# Minibinder design against the MarR protein of Lentilactobacillus kefiri

The surface covered by this binder is a mostly helical face of the regulatory protein MarR from Lentilactobacillus kefiri. Two stretches of the target chain, far apart in sequence, lie side by side there and present hydrophobic side chains among polar and charged ones. The 87-residue minibinder lays its second helix across them, flanked by its first and third. All structures and binding effects described here come from computation, not from measurement.

Target sequence: MKRKTVIEIIKDELDLFNTYNNDQEILGFIKESDQLDSRLTSGLTTSDLKVLSTADQLGETKISDIVDQVPLTQGAVSKIISKLVRRGIVAKFHQLGNHKDSFVKLTESGTGINNIYRHYHKQEEAEFKKISESFSKDDLEKITKFLKQVNEIRKKKSKKQ

Starting binder sequence: MSEEEREIEEEREELEELKRKFRRLKRRYRREGASPDLAEQFLAVAVQLLASVIYFRRMGEEEKAREAKRVLREARRFYRRVKRELR

Modelled complex:
């Protein structure tokens, strides 16, 4: 049996991390709300949930502010916001005296949907924190540096397109 | 107290706030009857209670998950009742 190099092992683990994504599990939890009202979450994607979560974090905010915080185009964010409005998850409004800028906020139902998403990611972060406790700060800093450099390679390639 | 224990306690407090809000909505329903806004608020409380059920279930907090689910079932019944009355 041929032994793998450290780099080959790291690449294998990165591939597994991408393969074992949580999209279907998160969406499964979100879809449980359909039993309450069938129109709420049908057809939502994890990109929709990221936009919702970003809107929650920013509070009452402009669509342009959300675009600045997510890896999506303005058109994609606008489409997602329109979908969430139709579902009663997000509301659009105008501030007094500002009829040109559309602001968005979560509805109370949207807060409930976002809580499912938020709780899931908080639990995952807590699990990662437990794992990190067996590593030194130096080790974690080196891991962070390596991952940032790997991400910069990927980011540079995506800009060529 | 660990970070996990703190988060669980925060979610227990959120559940109590949802239960208080649900009681206020029930009083409003008795006073005013059905309205589209009341239906929307019963639905919103139910969705938030579902989030609590899912959370406690995943954390192994079985008693709290059952507690949240009992309130959720009642909130769903009120939502459905209000929706019927609006038809």
């Amino acid at each position: 049996m041929k032994r793998k190099t450290v780099i080959e092992i790291i690449k294998d683990e990165l591939d597994l991390f991408n393969t074992y994504n949580n999209d279907q599990e998160i969406l499964g939890f979100i879809k449980e709300s359909d039993q309450l009202d069938s129109r709420l979450t049908s057809g939502l994607t994890t990109s929709d949930l990221k936009v919702l979560s970003t809107a929650d974090q920013l509070g009452e905010t402009k669509i342009s502010d959300i675009v600045d915080q997510v890896p999506l185009t303005q058109g994609a964010v606008s489409k997602i916001i329109s979908k969430l409005v139709r579902r009663g998850i997000v509301a659009k409004f105008h501030q007094l005296g500002n009829h040109k800028d559309s602001f968005v906020k979560l509805t109370e139902s949207g807060t409930g949907i976002n809580n499912i998403y938020r709780h899931y990611h908080k639990q995952e972060e807590a699990e990662f924190k437990k794992i990190s406790e067996s590593f030194s700060k130096d080790d974690l800093e080196k891991i962070t540096k390596f991952l940032k450099q790997v991400n910069e390679i990927r980011k540079k390639k995506s800009k060529k397109q | 107290m660990s970070e996990e224990e703190r988060e669980i306690e925060e979610e227990r407090e959120e559940l109590e706030e949802l239960k208080r809000k649900f009681r206020r909505l029930k009083r409003r329903y008795r006073r005013e009857g059905a309205s589209p806004d009341l239906a929307e608020q019963f639905l919103a409380v139910a969705v938030q209670l579902l989030a609590s059920v899912i959370y406690f279930r995943r954390m192994g907090e079985e008693e709290k998950a059952r507690e949240a689910k009992r309130v959720l079932r009642e909130a769903r019944r009120f939502y459905r009742r209000v929706k019927r009355e609006l038809r």

Each mutant is made from, and compared with, the working design: the best-ranked binder up to that point.

## Leu72→Tyr

Leu72, in the binder's third helix, rests against the target's Leu36. Where it becomes tyrosine, predicted affinity falls steeply, and the starting sequence remains the working design.

Tyr72 hydrogen-bonds to the backbone of target Glu32 but gives up the Leu36 contact. Binder Leu50 gains target Phe29, while binder Leu43 loses target Asp37. The rigid ring probably shifts the helices in a way the new bond cannot repay.

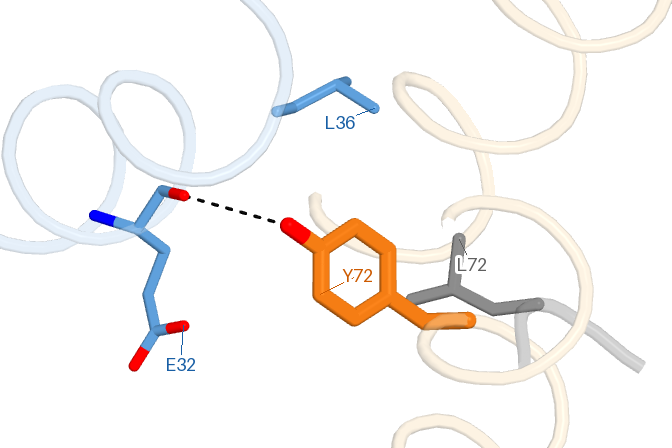
Binder Leu72→Tyr beside target Glu32 and Leu36, with the old side chain in gray, the new one in orange and target residues in blue. Dashes in these pictures mark polar contacts in a single prediction; the text goes by what most predictions agree on, which may be fewer bonds.

## Lys83→Thr

Lys83, further along the third helix, only grazes the target's Asp37. With threonine there, the working design is expected to remain the better binder, so lysine stays.

Thr83 makes no lasting target contact, and the second helix repacks: target Leu36 meets binder Val47 and Leu50 instead of Leu43 and Ala46. A long, positive side chain may help near an aspartate even without close contact, and threonine is also less suited to a helix.

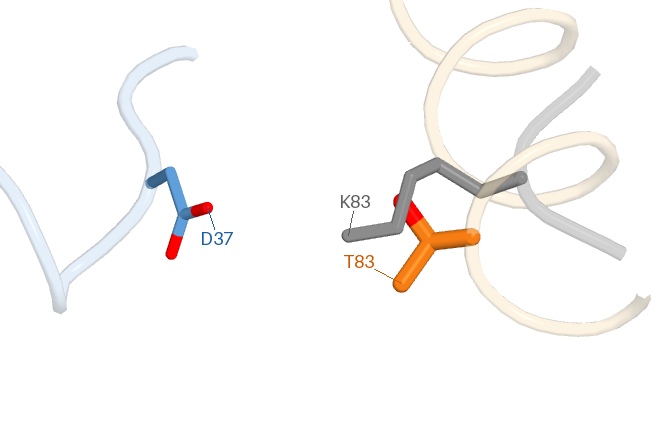
Binder Lys83→Thr with target Asp37.

## Gln41→Asn

Gln41, in the binder's second helix, brushes the target's Glu108. Shortening it to asparagine is predicted to render the binder less potent, and the change is dropped.

Asn41 brushes Glu108 just as lightly, so its own contacts explain little. Elsewhere, binder Leu50 loses target Glu32 and binder Leu72 loses target Leu36, though other packing forms. Asparagine's low helix propensity may be a cost at this position.

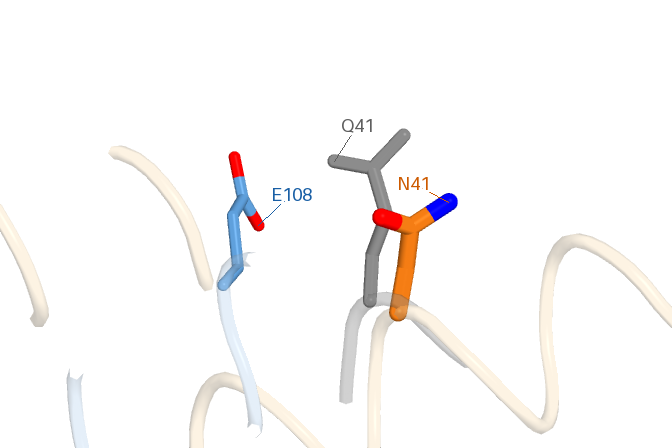
Binder Gln41→Asn with target Glu108.

## Glu7→Ser + Glu14→Asp + Leu43→Arg + Gln48→Glu

In the binder's first helix, Glu7 grazes target Lys122 and Glu14 has no regular partner. In the second, Leu43 lies against target Leu36 and Asp37, and Gln48 skims Glu108 and Gly112. For this mutant, the computed strength of binding shrinks drastically, and it is set aside.

No reliable bound arrangement emerges. Arginine brings charge to a hydrophobic contact, and Glu48 could repel target Glu108, but the changes cannot be judged separately.

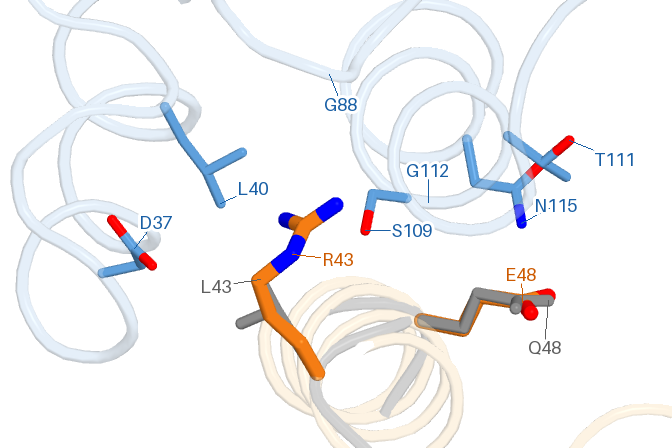
Binder Leu43→Arg and Gln48→Glu, overlaid on the earlier design's pose, with target residues including Asp37, Leu40, Gly112 and Asn115.

## Glu11→Ser + Leu43→Ser + Arg57→Tyr + Arg58→Asp

Binder Glu11 hydrogen-bonds to target His119, and Leu43 meets target Leu36 and Asp37. Binder Arg57 forms a salt bridge with target Glu32, while Arg58 lies along Phe29, Tyr120 and Gln123, hydrogen-bonding to the last. Once these changes are made, the modelled interaction is severely undermined, so none is kept.

The binder has no dependable placement. Losing a salt bridge, trimming a leucine and putting a short acid beside aromatic rings could each contribute.

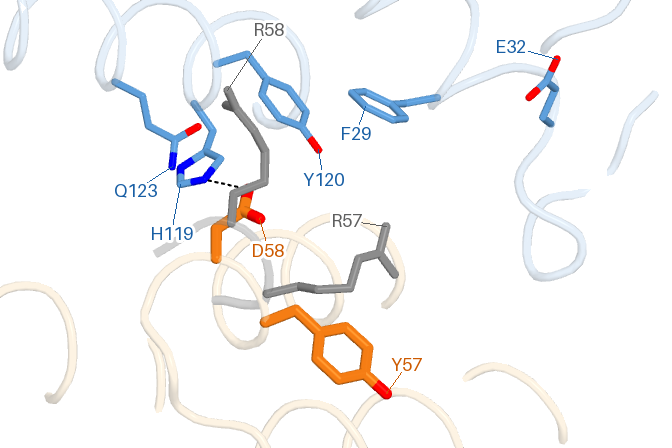
Binder Arg58→Asp and Arg57→Tyr with target Phe29, Glu32, His119, Tyr120 and Gln123.

## Ala46→Ile + Ile54→Trp

Both positions face the target from the second helix: Ala46 touches target Leu36, and Ile54 fits among Phe29, Glu32 and Ile116. The mutant's predicted affinity comes out far behind that of the working design, which stands.

Its position on the target is uncertain. Both changes add bulk where the surfaces already meet, so crowding by either is a plausible cause.

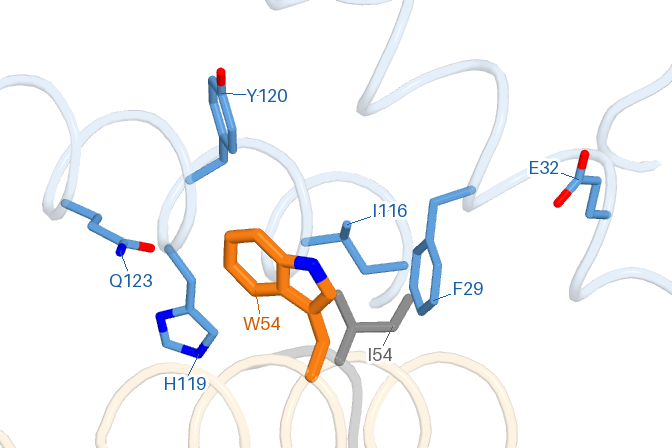
Binder Ile54→Trp with target Phe29, Glu32, Ile116, His119, Tyr120 and Gln123.

## Leu50→Met + Arg80→Tyr

Leu50, midway along the second helix, sits against target Glu32 and Ser33. Arg80, in the third, just reaches target Gln35. Where both are replaced, computed affinity drops sharply, and the pair is discarded.

No convincing complex is obtained. Flexible methionine may fill the central site less well than leucine, or tyrosine may fit poorly at the rim.

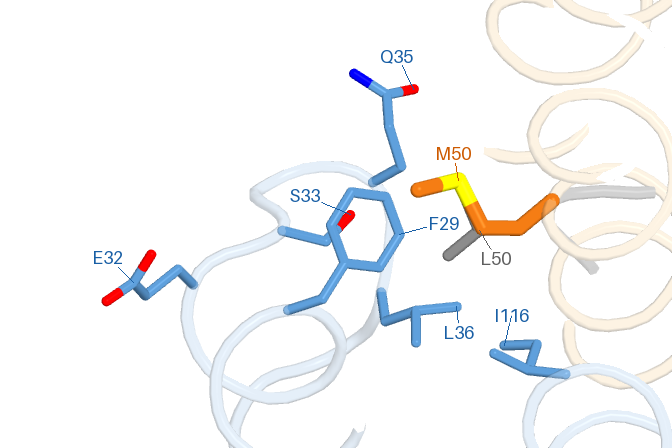
Binder Leu50→Met with target Phe29, Glu32, Ser33, Gln35, Leu36 and Ile116.

## Glu14→Leu + Gln41→Ala + Arg58→Met + Leu72→Met

Binder Glu14 has no settled target contact, and Gln41 brushes target Glu108. Binder Arg58 lies on target Phe29, Tyr120 and Gln123, and Leu72 on Leu36. With these changes, the working design is predicted to be outperformed, and the mutant takes its place.

Met58 nestles against target His119, Tyr120 and Gln123, while Leu14, Ala41 and Met72 hold no consistent contact. Binder Glu40 gains a salt bridge to target Arg39, and binder Glu11 loses its hydrogen bond to His119. Methionine plausibly suits the aromatic patch by offering reach without charge, and alanine favors a helix, but no single change can be credited.

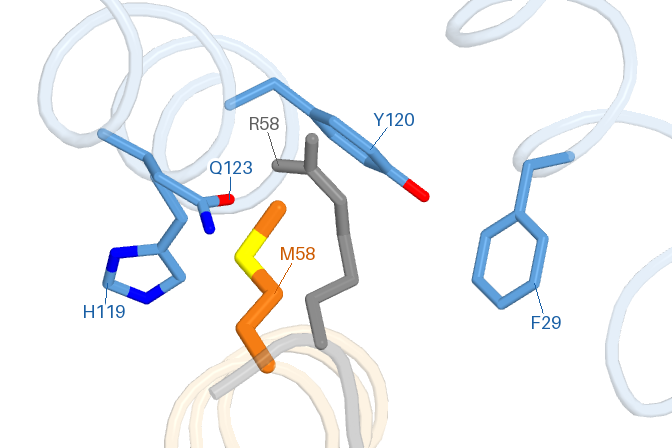
Binder Arg58→Met with target Phe29, His119, Tyr120 and Gln123.

## Gln48→Pro

Binder Gln48 lightly touches target Glu108 and Gly112. Proline here is expected to make the binder far less potent, and it is not adopted.

The mutant cannot be placed on the target with confidence. Proline lacks the backbone hydrogen that a helix needs, and probably kinks the main binding helix near its middle.

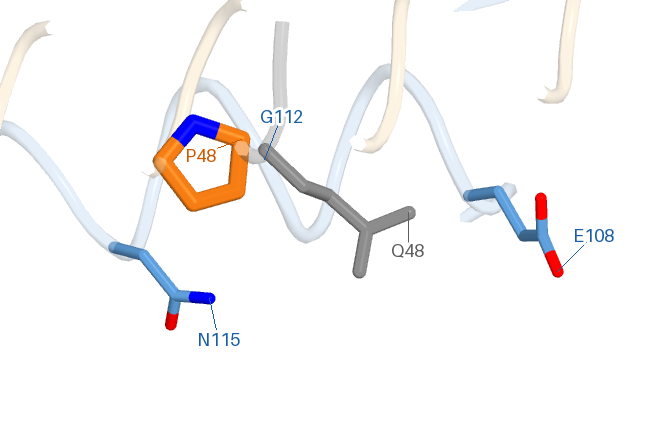
Binder Gln48→Pro with target Glu108, Gly112 and Asn115.

## Tyr55→Phe

Tyr55, in the second helix, leans on the target's His119. For the phenylalanine mutant, the predicted strength of binding persists at about the same level, and the working design keeps tyrosine.

Phe55 leans on His119 too. The ring appears to supply the contact, with little help from the hydroxyl.

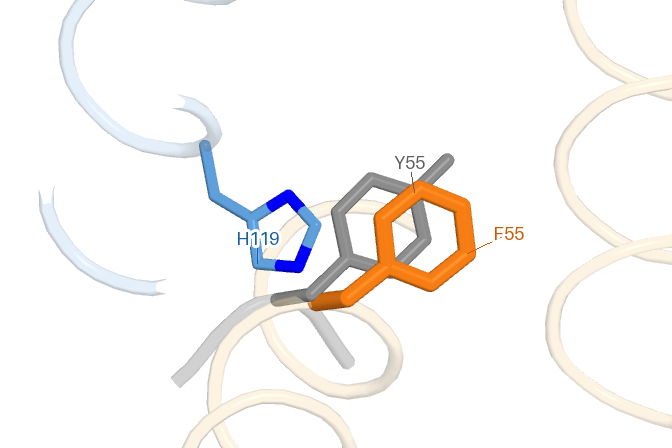
Binder Tyr55→Phe with target His119.

## Glu61→Leu + Lys69→Tyr

Neither Glu61, in the loop after the binder's second helix, nor Lys69, in the third helix, touches the target consistently. Once both are changed, the modelled interaction is strengthened, and this mutant becomes the working design.

Leu61 stays clear of the target, and Tyr69 only grazes target Gln35. Such slight contact does not explain the gain, which may arise from packing within the binder.

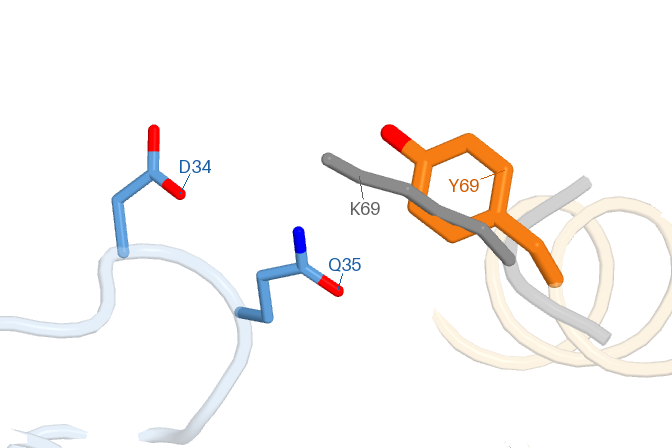
Binder Lys69→Tyr with target Asp34 and Gln35.

## Leu43→Pro + Ala44→Thr + Val47→Glu + Met58→Gly

All of these lie in the second helix. Leu43 contacts target Asp37 and Leu40, Ala44 meets Glu108 and Ser109, Val47 sits among Leu36, Gly112 and Ile113, and Met58 covers His119 and Tyr120. The mutant's computed affinity comes out far behind, leaving the working design unchanged.

No trustworthy binding mode appears. Proline and glycine tend to destabilize helices, and Glu47 would bury a charge among nonpolar residues; any of these might be enough.

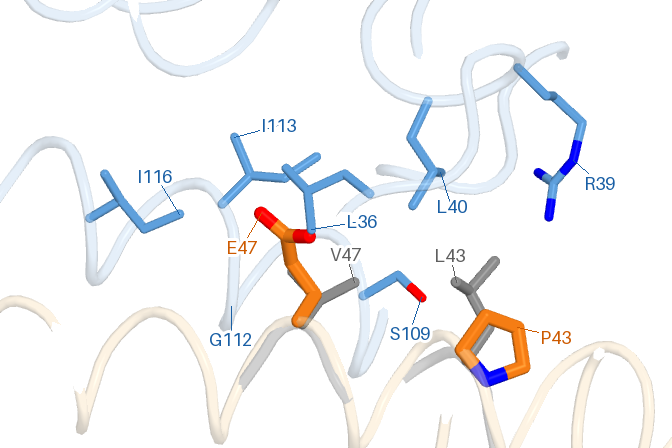
Binder Val47→Glu and Leu43→Pro, overlaid on the earlier design's pose, with target residues including Leu36, Leu40, Gly112 and Ile113.

## Gln48→Asn

In the working design, binder Gln48 rests on target Gly112. Where it is shortened to asparagine, predicted affinity climbs, and the change is carried forward.

Asn48 hydrogen-bonds to the backbone of target Glu108. Binder Ala46 regains target Leu36, and binder Leu50 picks up Glu32 and Ser33, although some contacts with target Asp34, Gln35 and Ile116 lapse. The shorter amide seems to have the right reach for that backbone, perhaps letting the helix seat better. The same substitution is unfavorable at binder position 41, where it gains no such bond.

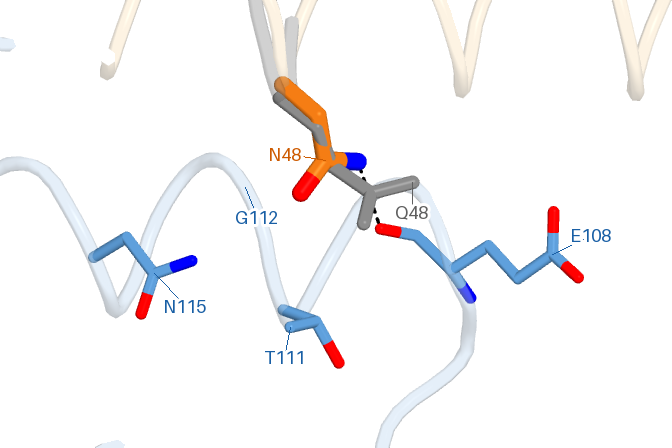
Binder Gln48→Asn with target Glu108, Thr111, Gly112 and Asn115.

## Leu50→Thr + Met58→Ala

Binder Leu50 now spans target Glu32, Ser33, Leu36 and Ile116, while Met58 covers Phe29, His119 and Tyr120. If both are made smaller, the working design is expected to be much the better binder, so it is retained.

Thr50 touches only target Phe29 and Ile116, and Ala58 only Gln123. The salt bridge from binder Arg57 to target Glu32 disappears, though binder Glu40 pairs with target Arg39. The smaller side chains probably leave hydrophobic surface poorly covered, but their shares of the loss are unknown.

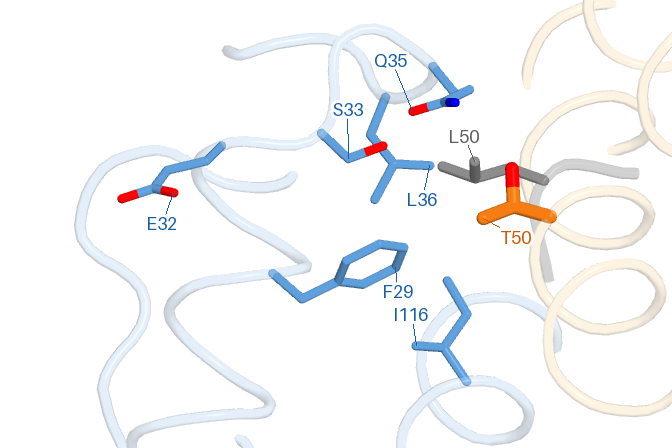
Binder Leu50→Thr with target Phe29, Glu32, Ser33, Gln35, Leu36 and Ile116.

## Lys21→Val + Glu40→Met + Leu43→Tyr + Asn48→Ser

Binder Lys21, in the first helix, forms a salt bridge with target Glu108, whose backbone also bonds to binder Asn48. Binder Glu40 and Leu43 skim target Ser109, and Leu43 also grazes Leu36 and Asp37. Together these changes are predicted to render the binder far less potent, and they are left out.

The bound geometry is unresolved. Valine cannot keep the salt bridge and serine may fall short of the backbone, so a weakened hold on Glu108 is one possible cause. Crowding by Tyr43 is another.

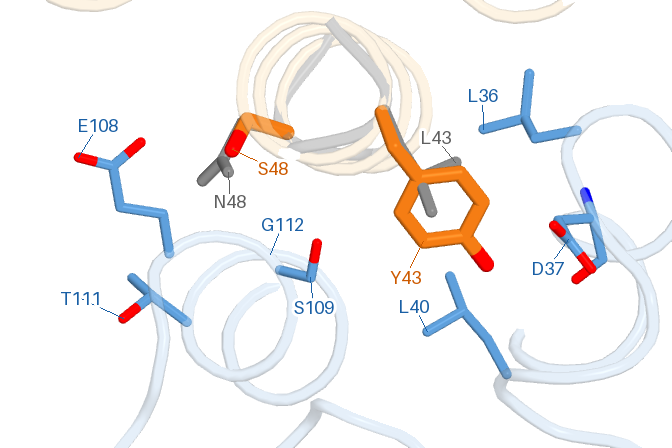
Binder Leu43→Tyr and Asn48→Ser, overlaid on the earlier design's pose, with target residues including Leu36, Asp37, Glu108 and Gly112.

## Met72→Lys

Binder Met72 by now lies against target Leu36. For the lysine mutant, the modelled strength of binding shrinks, and methionine stays.

Lys72 contacts target Gln35 instead. Binder Ala46 loses target Leu36, and binder Leu50 loses Glu32 and Ser33, despite gains around target Arg39, Tyr120 and Gln123. Taken with the tyrosine mutant, this suggests that position 72 prefers an uncharged, nonaromatic side chain beside Leu36.

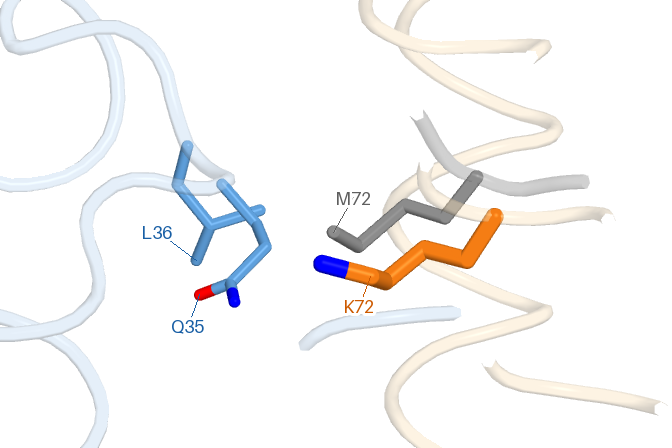
Binder Met72→Lys with target Gln35 and Leu36.

## The resulting design

The best design overall carries Glu14→Leu + Gln41→Ala + Gln48→Asn + Arg58→Met + Glu61→Leu + Lys69→Tyr + Met72 in place of Leu72. It is predicted to bind far better than the starting design, with a confidently modelled interface.

Final binder sequence: MSEEEREIEEERELLEELKRKFRRLKRRYRREGASPDLAEAFLAVAVNLLASVIYFRMMGLEEKAREAYRVMREARRFYRRVKRELR

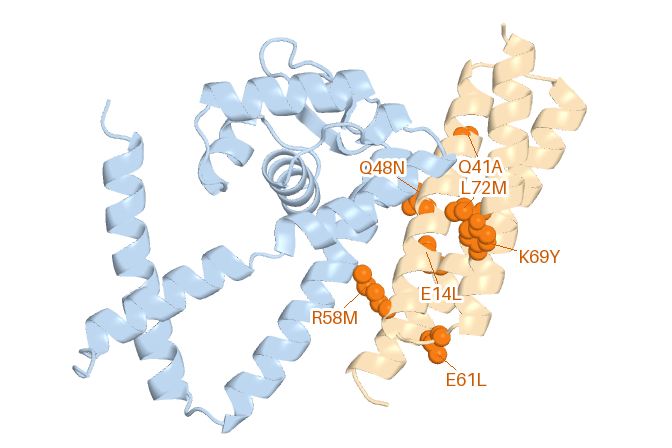
The whole final complex, with the target in pale blue, the binder in pale orange and side chains that differ from the start as orange spheres.

## What this target wants from a binder

The predictions favor an unbroken second helix with a closely fitted nonpolar face. Binder Ala46, Val47, Leu50 and Ile54 cover target Phe29, Leu36, Ile113 and Ile116, with small alanines at binder positions 44 and 51 where the helix passes Glu108 and Asn115. Methionine at 58 appears to suit the target's Phe29, His119 and Tyr120, and either tyrosine or phenylalanine serves at 55. Methionine or leucine at 72 can cover target Leu36 from the third helix.

Around this core, the favored design supplies polar partners. Binder Asn48 bonds to the backbone of target Glu108, and is the only improvement traced to a single change. Binder Lys21, Arg57 and Lys83 pair with target Glu108, Glu32 and Asp37, although Lys83 also sits near the like charge of target Arg39. Binder Glu7 pairs with target Lys122, while binder Arg76, Tyr79 and Arg80 hydrogen-bond around target Gln35 and Asp37.

Single changes argue against proline at 48, asparagine at 41, threonine at 83, and tyrosine or lysine at 72. Combined changes suggest, less firmly, avoiding extra bulk at 46 and 54, charge at 47, short side chains at 50 and 58, and the replacement of Leu43.